# Fitting an antibody to a Hibiscus leucine-rich repeat protein

How does an antibody cover a surface where oily, polar and charged side chains sit side by side? Burying the oily ones is favorable, but each polar group taken out of water needs a new partner. That is the problem posed by this patch of strands and loops on a leucine-rich repeat-containing N-terminal plant-type domain-containing protein from Hibiscus trionum. All structures and changes in binding here are predictions, not measurements.

Target sequence: MANIFLNSALLVIIHFSVSTFSVKSTTILTDQLALLAFKDNIIHDSENVLTTNWSASFPVCNWFGVSCGSKHRRVAALNLTGLQLVGTLPPHLGNLSFLSLLSVRYNRFHGRLKIDKD

Starting antibody Fv: VH: QVQLQESGPGLVKPSQTLSLTCTVSAYSSSGGVMWNWIRQHPGKGLEWIGYIVSSGNTNYNPSLKSRVTISRDTSKNQFSLKLSSVTAADTAVYYCARLVTGPPSLSWGQGTTLTVSS VL: DIQMTQSPSSLSASVGDRVTITCRASQNIVNNLAWYQQKPGKVPKPLIYSASTLESGVPSRFSGSGSGTDFTLTISSLQPEDVATYFCHQNVPDQSTFGAGTKLELK

Predicted complex (target, then binder):
């Protein structure tokens, strides 16, 4: 395992498969908690984009870079391209069950990338 | 308000490198902004060429990638396009444009016509 | 690579007509779609972002709808000044792509 300091963003296109046998009751609150866990792993947010906007005071679907599906109203896209964020990508991002688009490209994330599908 | 103005030679000979500059005036936030080049061939639609973000990372249209370089000069609030080995097929109106990551909306420059002719 | 299929390529309509223009993305882009108006000899002008949100100063006869892959621009009552070419635009992950455009003319 190598500790690599990355100056470039990682673009990840995640396709989740949801088994009908293992369907669990999840809500927009489940999505909110996953995004707040991601926010907690941001060491530096130089323009205070996530710091000021990502709060329980606002609906998750109105958070910066967050897009929700029109039918299911769950987080479907997260686009944080080019924000110069510093931090790590926690496995909690795997709890975004409806996520189909993810870009953290052109940020300064470091460490191991883990995505928990379970 | 952000204003963008393209400048360049107007006429370039085949096989040469075209070079265009976009001057950005007024306020500019560095986060979540992509600085684009887009072109429009005579009587045709729009073709995205590529962008540069504030960190200096670039992303190019795959069909043009081998010939394109986008760079920026932050001290002059400028970003530039170089397109090598031009042919008559590169004759177009060239636009620079600002794109905000969320919500994604383009602010267009004035456009500059570039003709490739012997 | 996300392809945008815009239809129709051209259409003619009378003042007062309801006009509908569609764009289809080759994969799910959620609501990351914008519409632009380009009048002859002019630069493109933003109309709608995030699929359905009107830009400031855009007349209320313009509306956008759709999510995922299928998107629609509607002009509820066509006016003479709406003669233009209309483009859809997506900017999700790596690449911006435009629809081929719809040229709108008066009858």
């Amino acid at each position: 395992m190598a500790n690599i300091f990355l100056n470039s963003a990682l673009l990840v296109i995640i396709h989740f498969s949801v088994s009908t046998f293992s369907v669990k009751s999840t809500t927009i609150l489940t999505d909110q908690l996953a995004l707040l866990a991601f926010k907690d792993n941001i060491i530096h947010d130089s323009e205070n984009v996530l710091t000021t906007n990502w709060s329980a005071s606002f609906p998750v679907c109105n958070w910066f870079g967050v897009s929700c599906g029109s039918k299911h109203r769950r987080v479907a896209a997260l686009n944080l391209t080019g924000l110069q964020l510093v931090g790590t990508l926690p496995p909690h991002l795997g709890n975004l069950s409806f996520l189909s688009l993810l870009s953290v490209r052109y940020n300064r994330f470091h460490g191991r990338l883990k995505i928990d599908k379970d | 308000q952000v204003q963008l103005q393209e400048s360049g030679p107007g006429l370039v000979k085949p096989s040469q490198t075209l070079s265009l500059t976009c001057t950005v005036s007024a306020y500019s936030s560095s986060g979540g902004v992509m600085w684009n080049w887009i072109r429009q061939h005579p009587g045709k639609g729009l073709e995205w060429i590529g962008y540069i973000v504030s960190s200096g990372n670039t992303n190019y249209n795959p069909s043009l990638k081998s010939r394109v370089t986008i760079s920026r000069d932050t001290s002059k609030n400028q970003f530039s396009l170089k397109l090598s080995s031009v042919t008559a097929a590169d004759t177009a109106v060239y636009y620079c444009a600002r794109l905000v990551t969320g919500p994604p909306s383009l602010s267009w420059g004035q456009g500059t016509t570039l003709t490739v002719s012997s | 690579d996300i392809q945008m299929t815009q239809s129709p390529s051209s259409l003619s309509a009378s003042v007062g007509d309801r006009v509908t223009i569609t764009c289809r993305a080759s994969q799910n882009i959620v609501n990351n779609l914008a519409w632009y108006q380009q009048k002859p000899g002019k630069v493109p002008k933003p109309l709608i972002y995030s699929a359905s949100t009107l830009e400031s100063g855009v007349p209320s006869r313009f509306s956008g709808s759709g999510s995922g892959t299928d998107f629609t621009l509607t002009i509820s009552s066509l006016q003479p000044e709406d003669v233009a070419t209309y483009f859809c635009h997506q900017n999700v992950p790596d690449q911006s792509t435009f629809g081929a455009g719809t040229k709108l003319e008066l009858k």

Numbering is sequential along each chain. At the start, heavy-chain CDR-H2 gathers around target Y106, while CDR-H1 hydrogen-bonds to target E47 and CDR-H3 to target T81. The light chain reaches the target's strands and forms a salt bridge with its R105.

## Heavy-chain V53D

Q: What happens when this CDR-H2 valine becomes aspartate?

A: The design ranks far lower than the start. The valine rests against target Y106, and the aspartate variant cannot be placed reliably. Trading a nonpolar contact for a charge that is costly to take out of water is a likely cause.

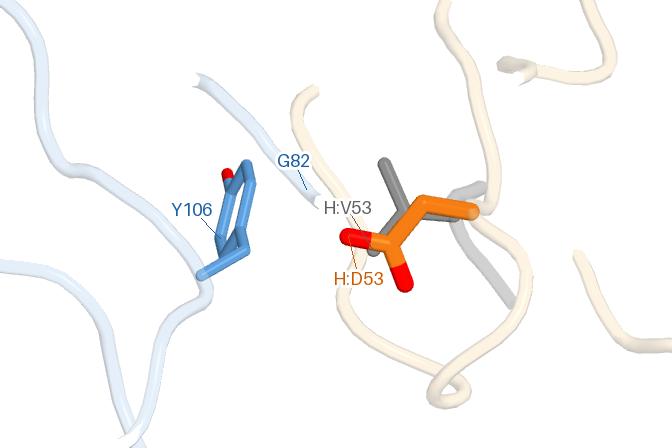
Heavy-chain V53D laid onto the earlier pose near target G82 and Y106, with the old side chain gray, the new one orange and target residues blue. Only one of the repeated predictions is pictured each time, with dashes for its possible hydrogen bonds; some don't hold up in repeat predictions, and the text doesn't count them.

## Heavy-chain G102A

Q: What does one added methyl group do in CDR-H3?

A: It ranks lower. The glycine only grazes target F64, and with alanine the pose becomes uncertain, leaving the loss unexplained.

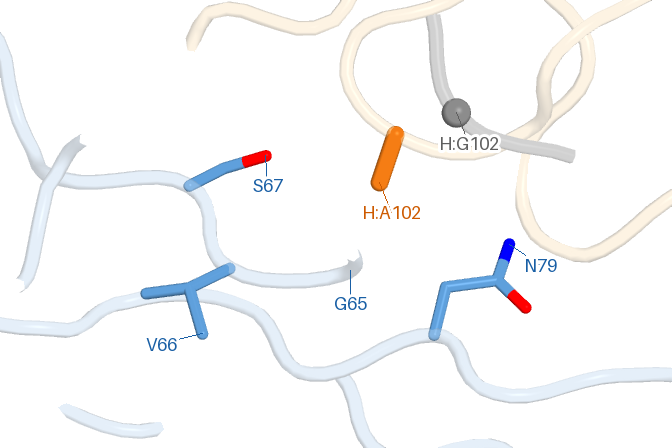
Heavy-chain G102A with target G65, S67 and N79.

## Heavy-chain G32R

Q: How does arginine fare in place of this CDR-H1 glycine?

A: Far lower in the ranking. The glycine lightly brushes target T81, G82 and L83; arginine yields no dependable pose. A long side chain may not fit so near that loop.

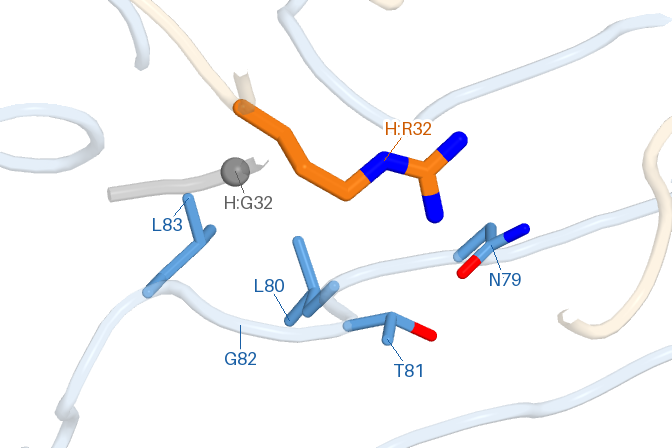
Heavy-chain G32R beside target T81, G82 and L83.

## Light-chain N28W and V92L

Q: What if CDR-L1 and CDR-L3 each receive a larger side chain?

A: Together the edits rank far lower. Light-chain N28 originally hydrogen-bonds to target S100, and light-chain V92 leans on target L101. The new arrangement is uncertain. Either edit could disturb the fit, and their effects cannot be separated.

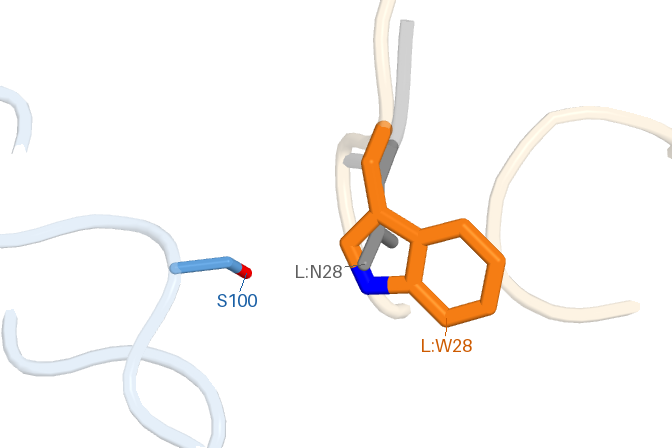
Light-chain N28W laid onto the earlier pose beside target S100.

## Heavy-chain G31D

Q: Where does an aspartate at this CDR-H1 position leave the design?

A: It ranks lower. The glycine's backbone hydrogen-bonds to target E47. No trustworthy pose emerges for aspartate, but repulsion between two neighboring carboxylates is plausible.

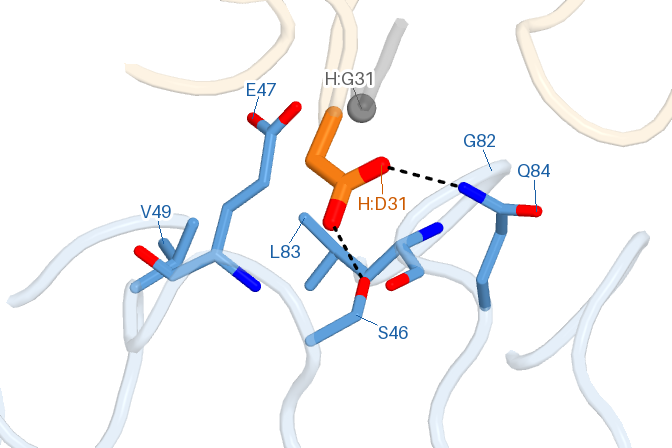
Heavy-chain G31D near target E47, V49, L83 and Q84.

## Heavy-chain G32I

Q: And an uncharged, branched side chain at position 32?

A: Isoleucine ranks far lower. The glycine's light contact with target T81 through L83 gives way to an unsettled pose. Since arginine fares similarly, bulk or the loss of glycine's flexibility seems more relevant than charge.

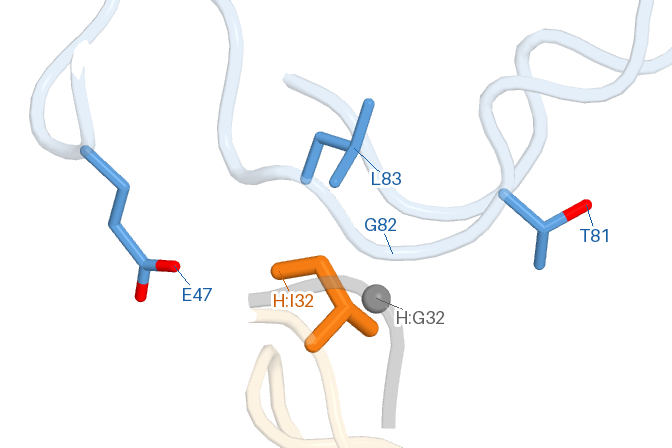
Heavy-chain G32I laid onto the earlier pose near target T81, G82 and L83.

## Light-chain I29A

Q: What follows from shortening this CDR-L1 isoleucine?

A: The ranking is lower. Isoleucine has only marginal contact with target L101, yet alanine leaves the complex poorly defined. The larger residue may support its own loop, whose neighboring residues engage the target.

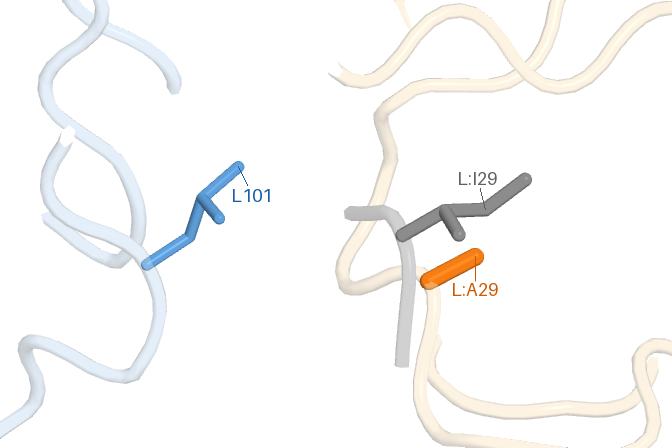
Light-chain I29A with target L101.

## Heavy-chain N57F

Q: How does an aromatic ring do at this CDR-H2 position?

A: The design ranks far lower. Asparagine lies against target Y106, whereas phenylalanine gives no reliable placement. Aromatic rings can pair well, but this one may be too bulky or rigid for the available space.

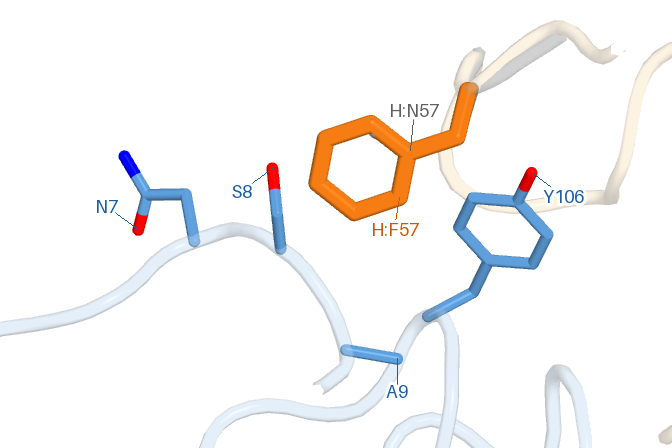
Heavy-chain N57F laid onto the earlier pose near target N7, S8, A9 and Y106.

## Heavy-chain Y51P

Q: What if proline replaces this CDR-H2 tyrosine?

A: It ranks higher and becomes the best design so far. The tyrosine's contact with target Y106 disappears, and proline makes no lasting contact of its own. Instead, heavy-chain M34 settles against target T81 and Y106. Light-chain D94 also nestles against target R105 while leaving target L11. Removing the ring may let its neighbors fit more closely.

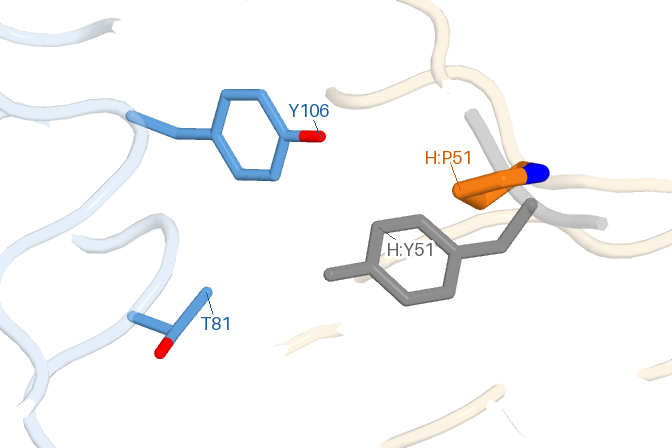
Heavy-chain Y51P with target T81 and Y106.

## Heavy-chain G32F

Q: With heavy-chain P51 carried forward, how does phenylalanine fare at position 32?

A: It ranks far lower than the best design so far. The glycine now skims target E47 and F64 as well as T81 through L83. Phenylalanine cannot be positioned with confidence, again suggesting little room here.

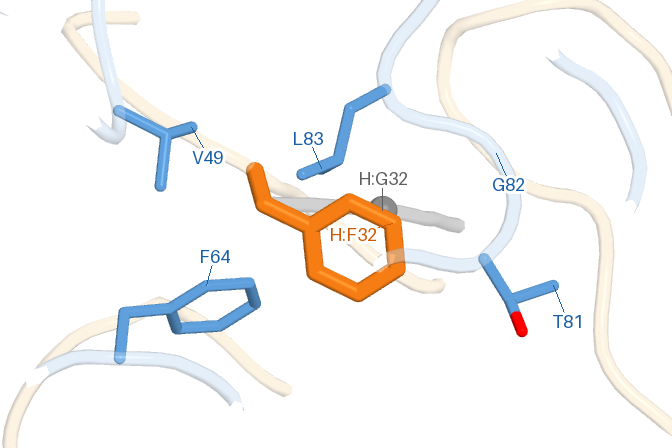
Heavy-chain G32F near target F64, T81, G82 and L83.

## Heavy-chain G31F and light-chain V30A

Q: What comes of enlarging a CDR-H1 residue while trimming one in CDR-L1?

A: The pair ranks lower. Heavy-chain F31 exchanges glycine's backbone hydrogen bond for side-chain contact with target E47, V49 and L83. Light-chain A30 keeps target A76 but loses the valine's contact with A77, and heavy-chain M34 loses target T81 and Y106. Neither edit can be blamed alone.

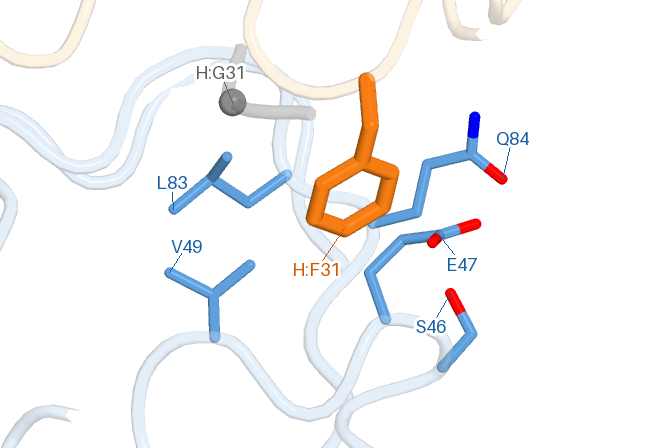
Heavy-chain G31F near target E47, V49 and L83, with the old binder laid onto the new pose.

## Heavy-chain G32L and S55G

Q: How about leucine in CDR-H1 together with glycine in CDR-H2?

A: This combination ranks lower. Heavy-chain L32 only brushes target G82 and L83, and position 55 stays in faint contact with target Q84. Heavy-chain G31 and T101 lose their hydrogen bonds to target E47 and T81, and heavy-chain M34 loses target Y106. Leucine may push the loops apart, though the two edits are not separated.

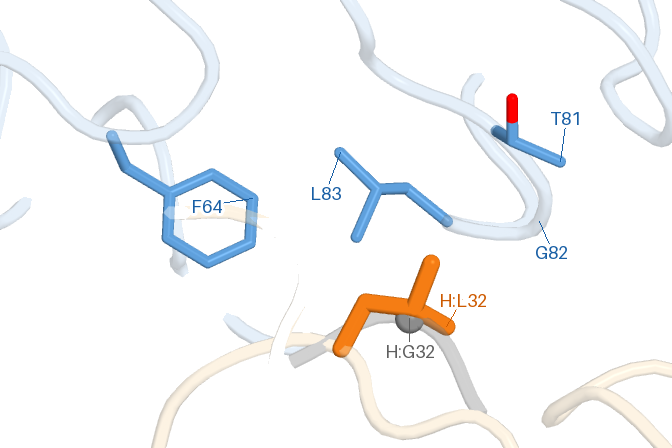
Heavy-chain G32L with target F64, T81, G82 and L83.

## Heavy-chain G31I

Q: What does isoleucine do at position 31 of CDR-H1?

A: It ranks higher, and the edit is kept alongside heavy-chain P51. Glycine's backbone hydrogen bond to target E47 is replaced by side-chain contact with target E47, L83 and Q84. Next door, heavy-chain G32 gains a backbone-to-backbone hydrogen bond with target G82. These gains apparently outweigh heavy-chain M34 losing target T81 and Y106. Unlike aspartate, isoleucine offers L83 a nonpolar partner without bringing a negative charge near E47.

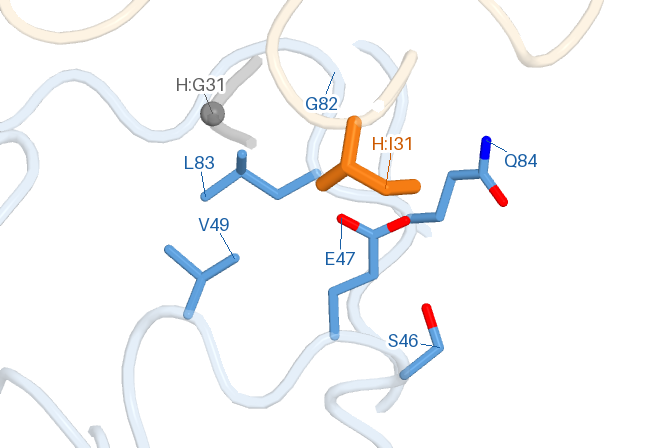
Heavy-chain G31I near target E47, G82, L83 and Q84, with the old binder laid onto the new pose.

## Heavy-chain N57E

Q: How does glutamate compare with asparagine in CDR-H2?

A: Glutamate ranks higher and joins the best design so far. Both residues lie against target Y106, so the contacts do not explain the gain. A flexible side chain with a water-friendly tip may suit this spot better than phenylalanine, although that ring is tested in an earlier design.

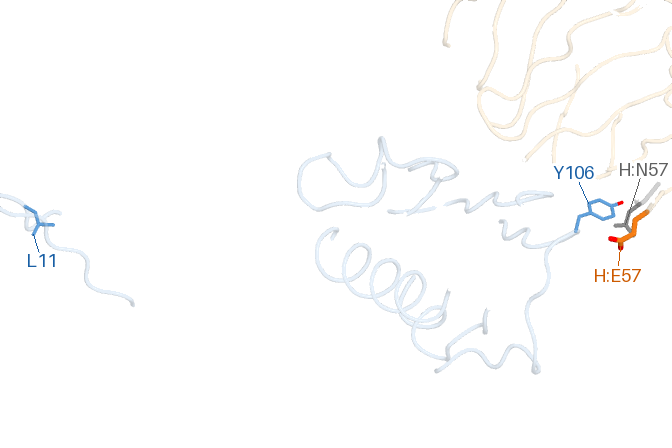
Heavy-chain N57E with target L11 and Y106.

## Heavy-chain G102L and P103K

Q: What happens when two adjacent CDR-H3 residues change at once?

A: The design ranks higher, and both edits are carried forward. Where glycine hardly reaches target F64, leucine fits against both F64 and L83. Position 103 has no persistent target contact as proline or lysine. Covering that hydrophobic patch, perhaps beyond alanine's reach, could explain the gain. Removing proline may also reshape the loop, so neither edit gets sole credit.

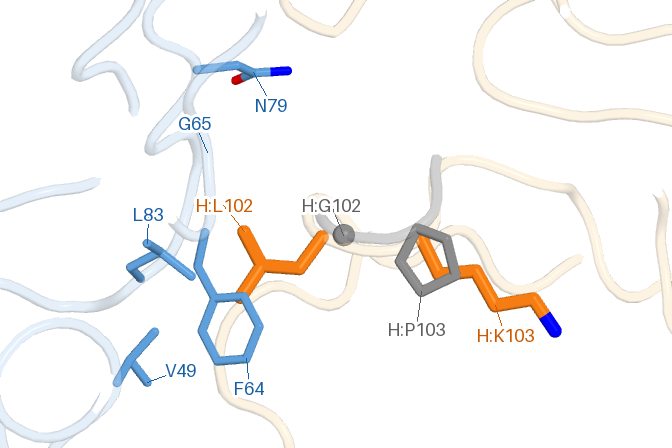
Heavy-chain G102L and P103K near target F64, N79 and L83.

## Light-chain D94H

Q: What is the effect of histidine in place of this CDR-L3 aspartate?

A: The design ranks lower. Aspartate sits against target R105 and Y106, forming a salt bridge with the first and a hydrogen bond with the second. Histidine retains only a glancing contact with R105. The negative charge appears to be what this spot needs.

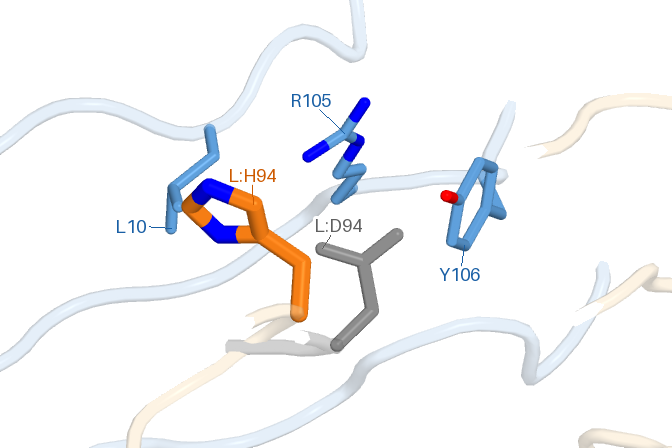
Light-chain D94H with target L10, R105 and Y106.

## Heavy-chain T101V

Q: What if a methyl replaces this CDR-H3 threonine's hydroxyl?

A: Valine ranks lower. Threonine contacts target N79 and T81 and hydrogen-bonds to the T81 backbone; valine keeps only its packing against T81. Heavy-chain M34, which by now has regained target T81, loses it, and heavy-chain N59 loses target R105. The two side chains are similar in shape, so the missing hydroxyl is the likely cause.

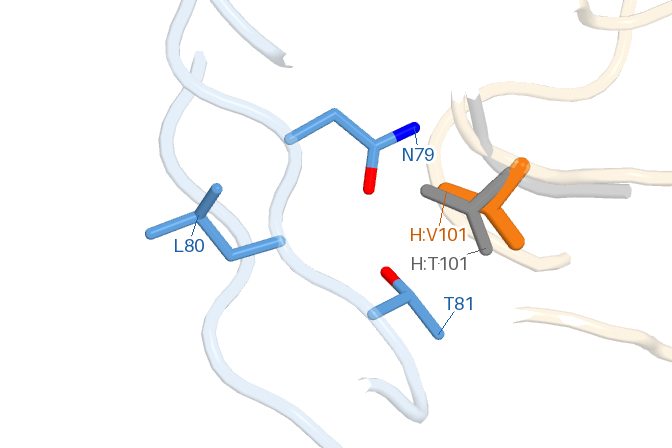
Heavy-chain T101V with target N79, L80 and T81.

## What this target asks of a binder

The best design overall carries heavy-chain G31I, Y51P, N57E, G102L and P103K, with the light chain unchanged. It ranks far higher than the start, and its interface is predicted with confidence.

Final sequence: VH: QVQLQESGPGLVKPSQTLSLTCTVSAYSSSIGVMWNWIRQHPGKGLEWIGPIVSSGETNYNPSLKSRVTISRDTSKNQFSLKLSSVTAADTAVYYCARLVTLKPSLSWGQGTTLTVSS VL: DIQMTQSPSSLSASVGDRVTITCRASQNIVNNLAWYQQKPGKVPKPLIYSASTLESGVPSRFSGSGSGTDFTLTISSLQPEDVATYFCHQNVPDQSTFGAGTKLELK

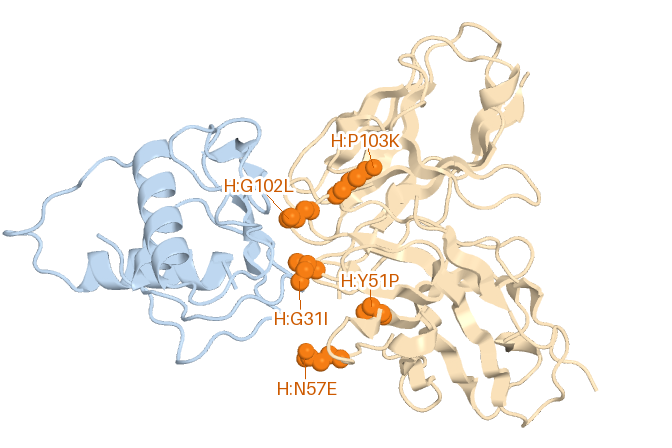
The final complex, with the target pale blue, the binder pale orange and side chains that differ from the start as orange spheres.

The predictions favor aliphatic side chains over target F64 and L83: heavy-chain I31 and L102, the latter tested only together with K103. Around target Y106 they favor heavy-chain V53 and E57, with M34 in contact and proline rather than tyrosine at 51.

They also favor specific polar partners: the hydroxyl of heavy-chain T101 for the target T81 backbone, the carboxylate of light-chain D94 for target R105 and Y106, and glycine at heavy-chain 32, whose backbone meets target G82. Light-chain N28, V30 and V92 hold the other side through target S100, A76, A77 and L101, though none is tested alone.

The predictions argue against enlarging heavy-chain G32, placing aspartate at heavy-chain 31 or 53, putting phenylalanine at heavy-chain 57, or trimming light-chain I29 to alanine.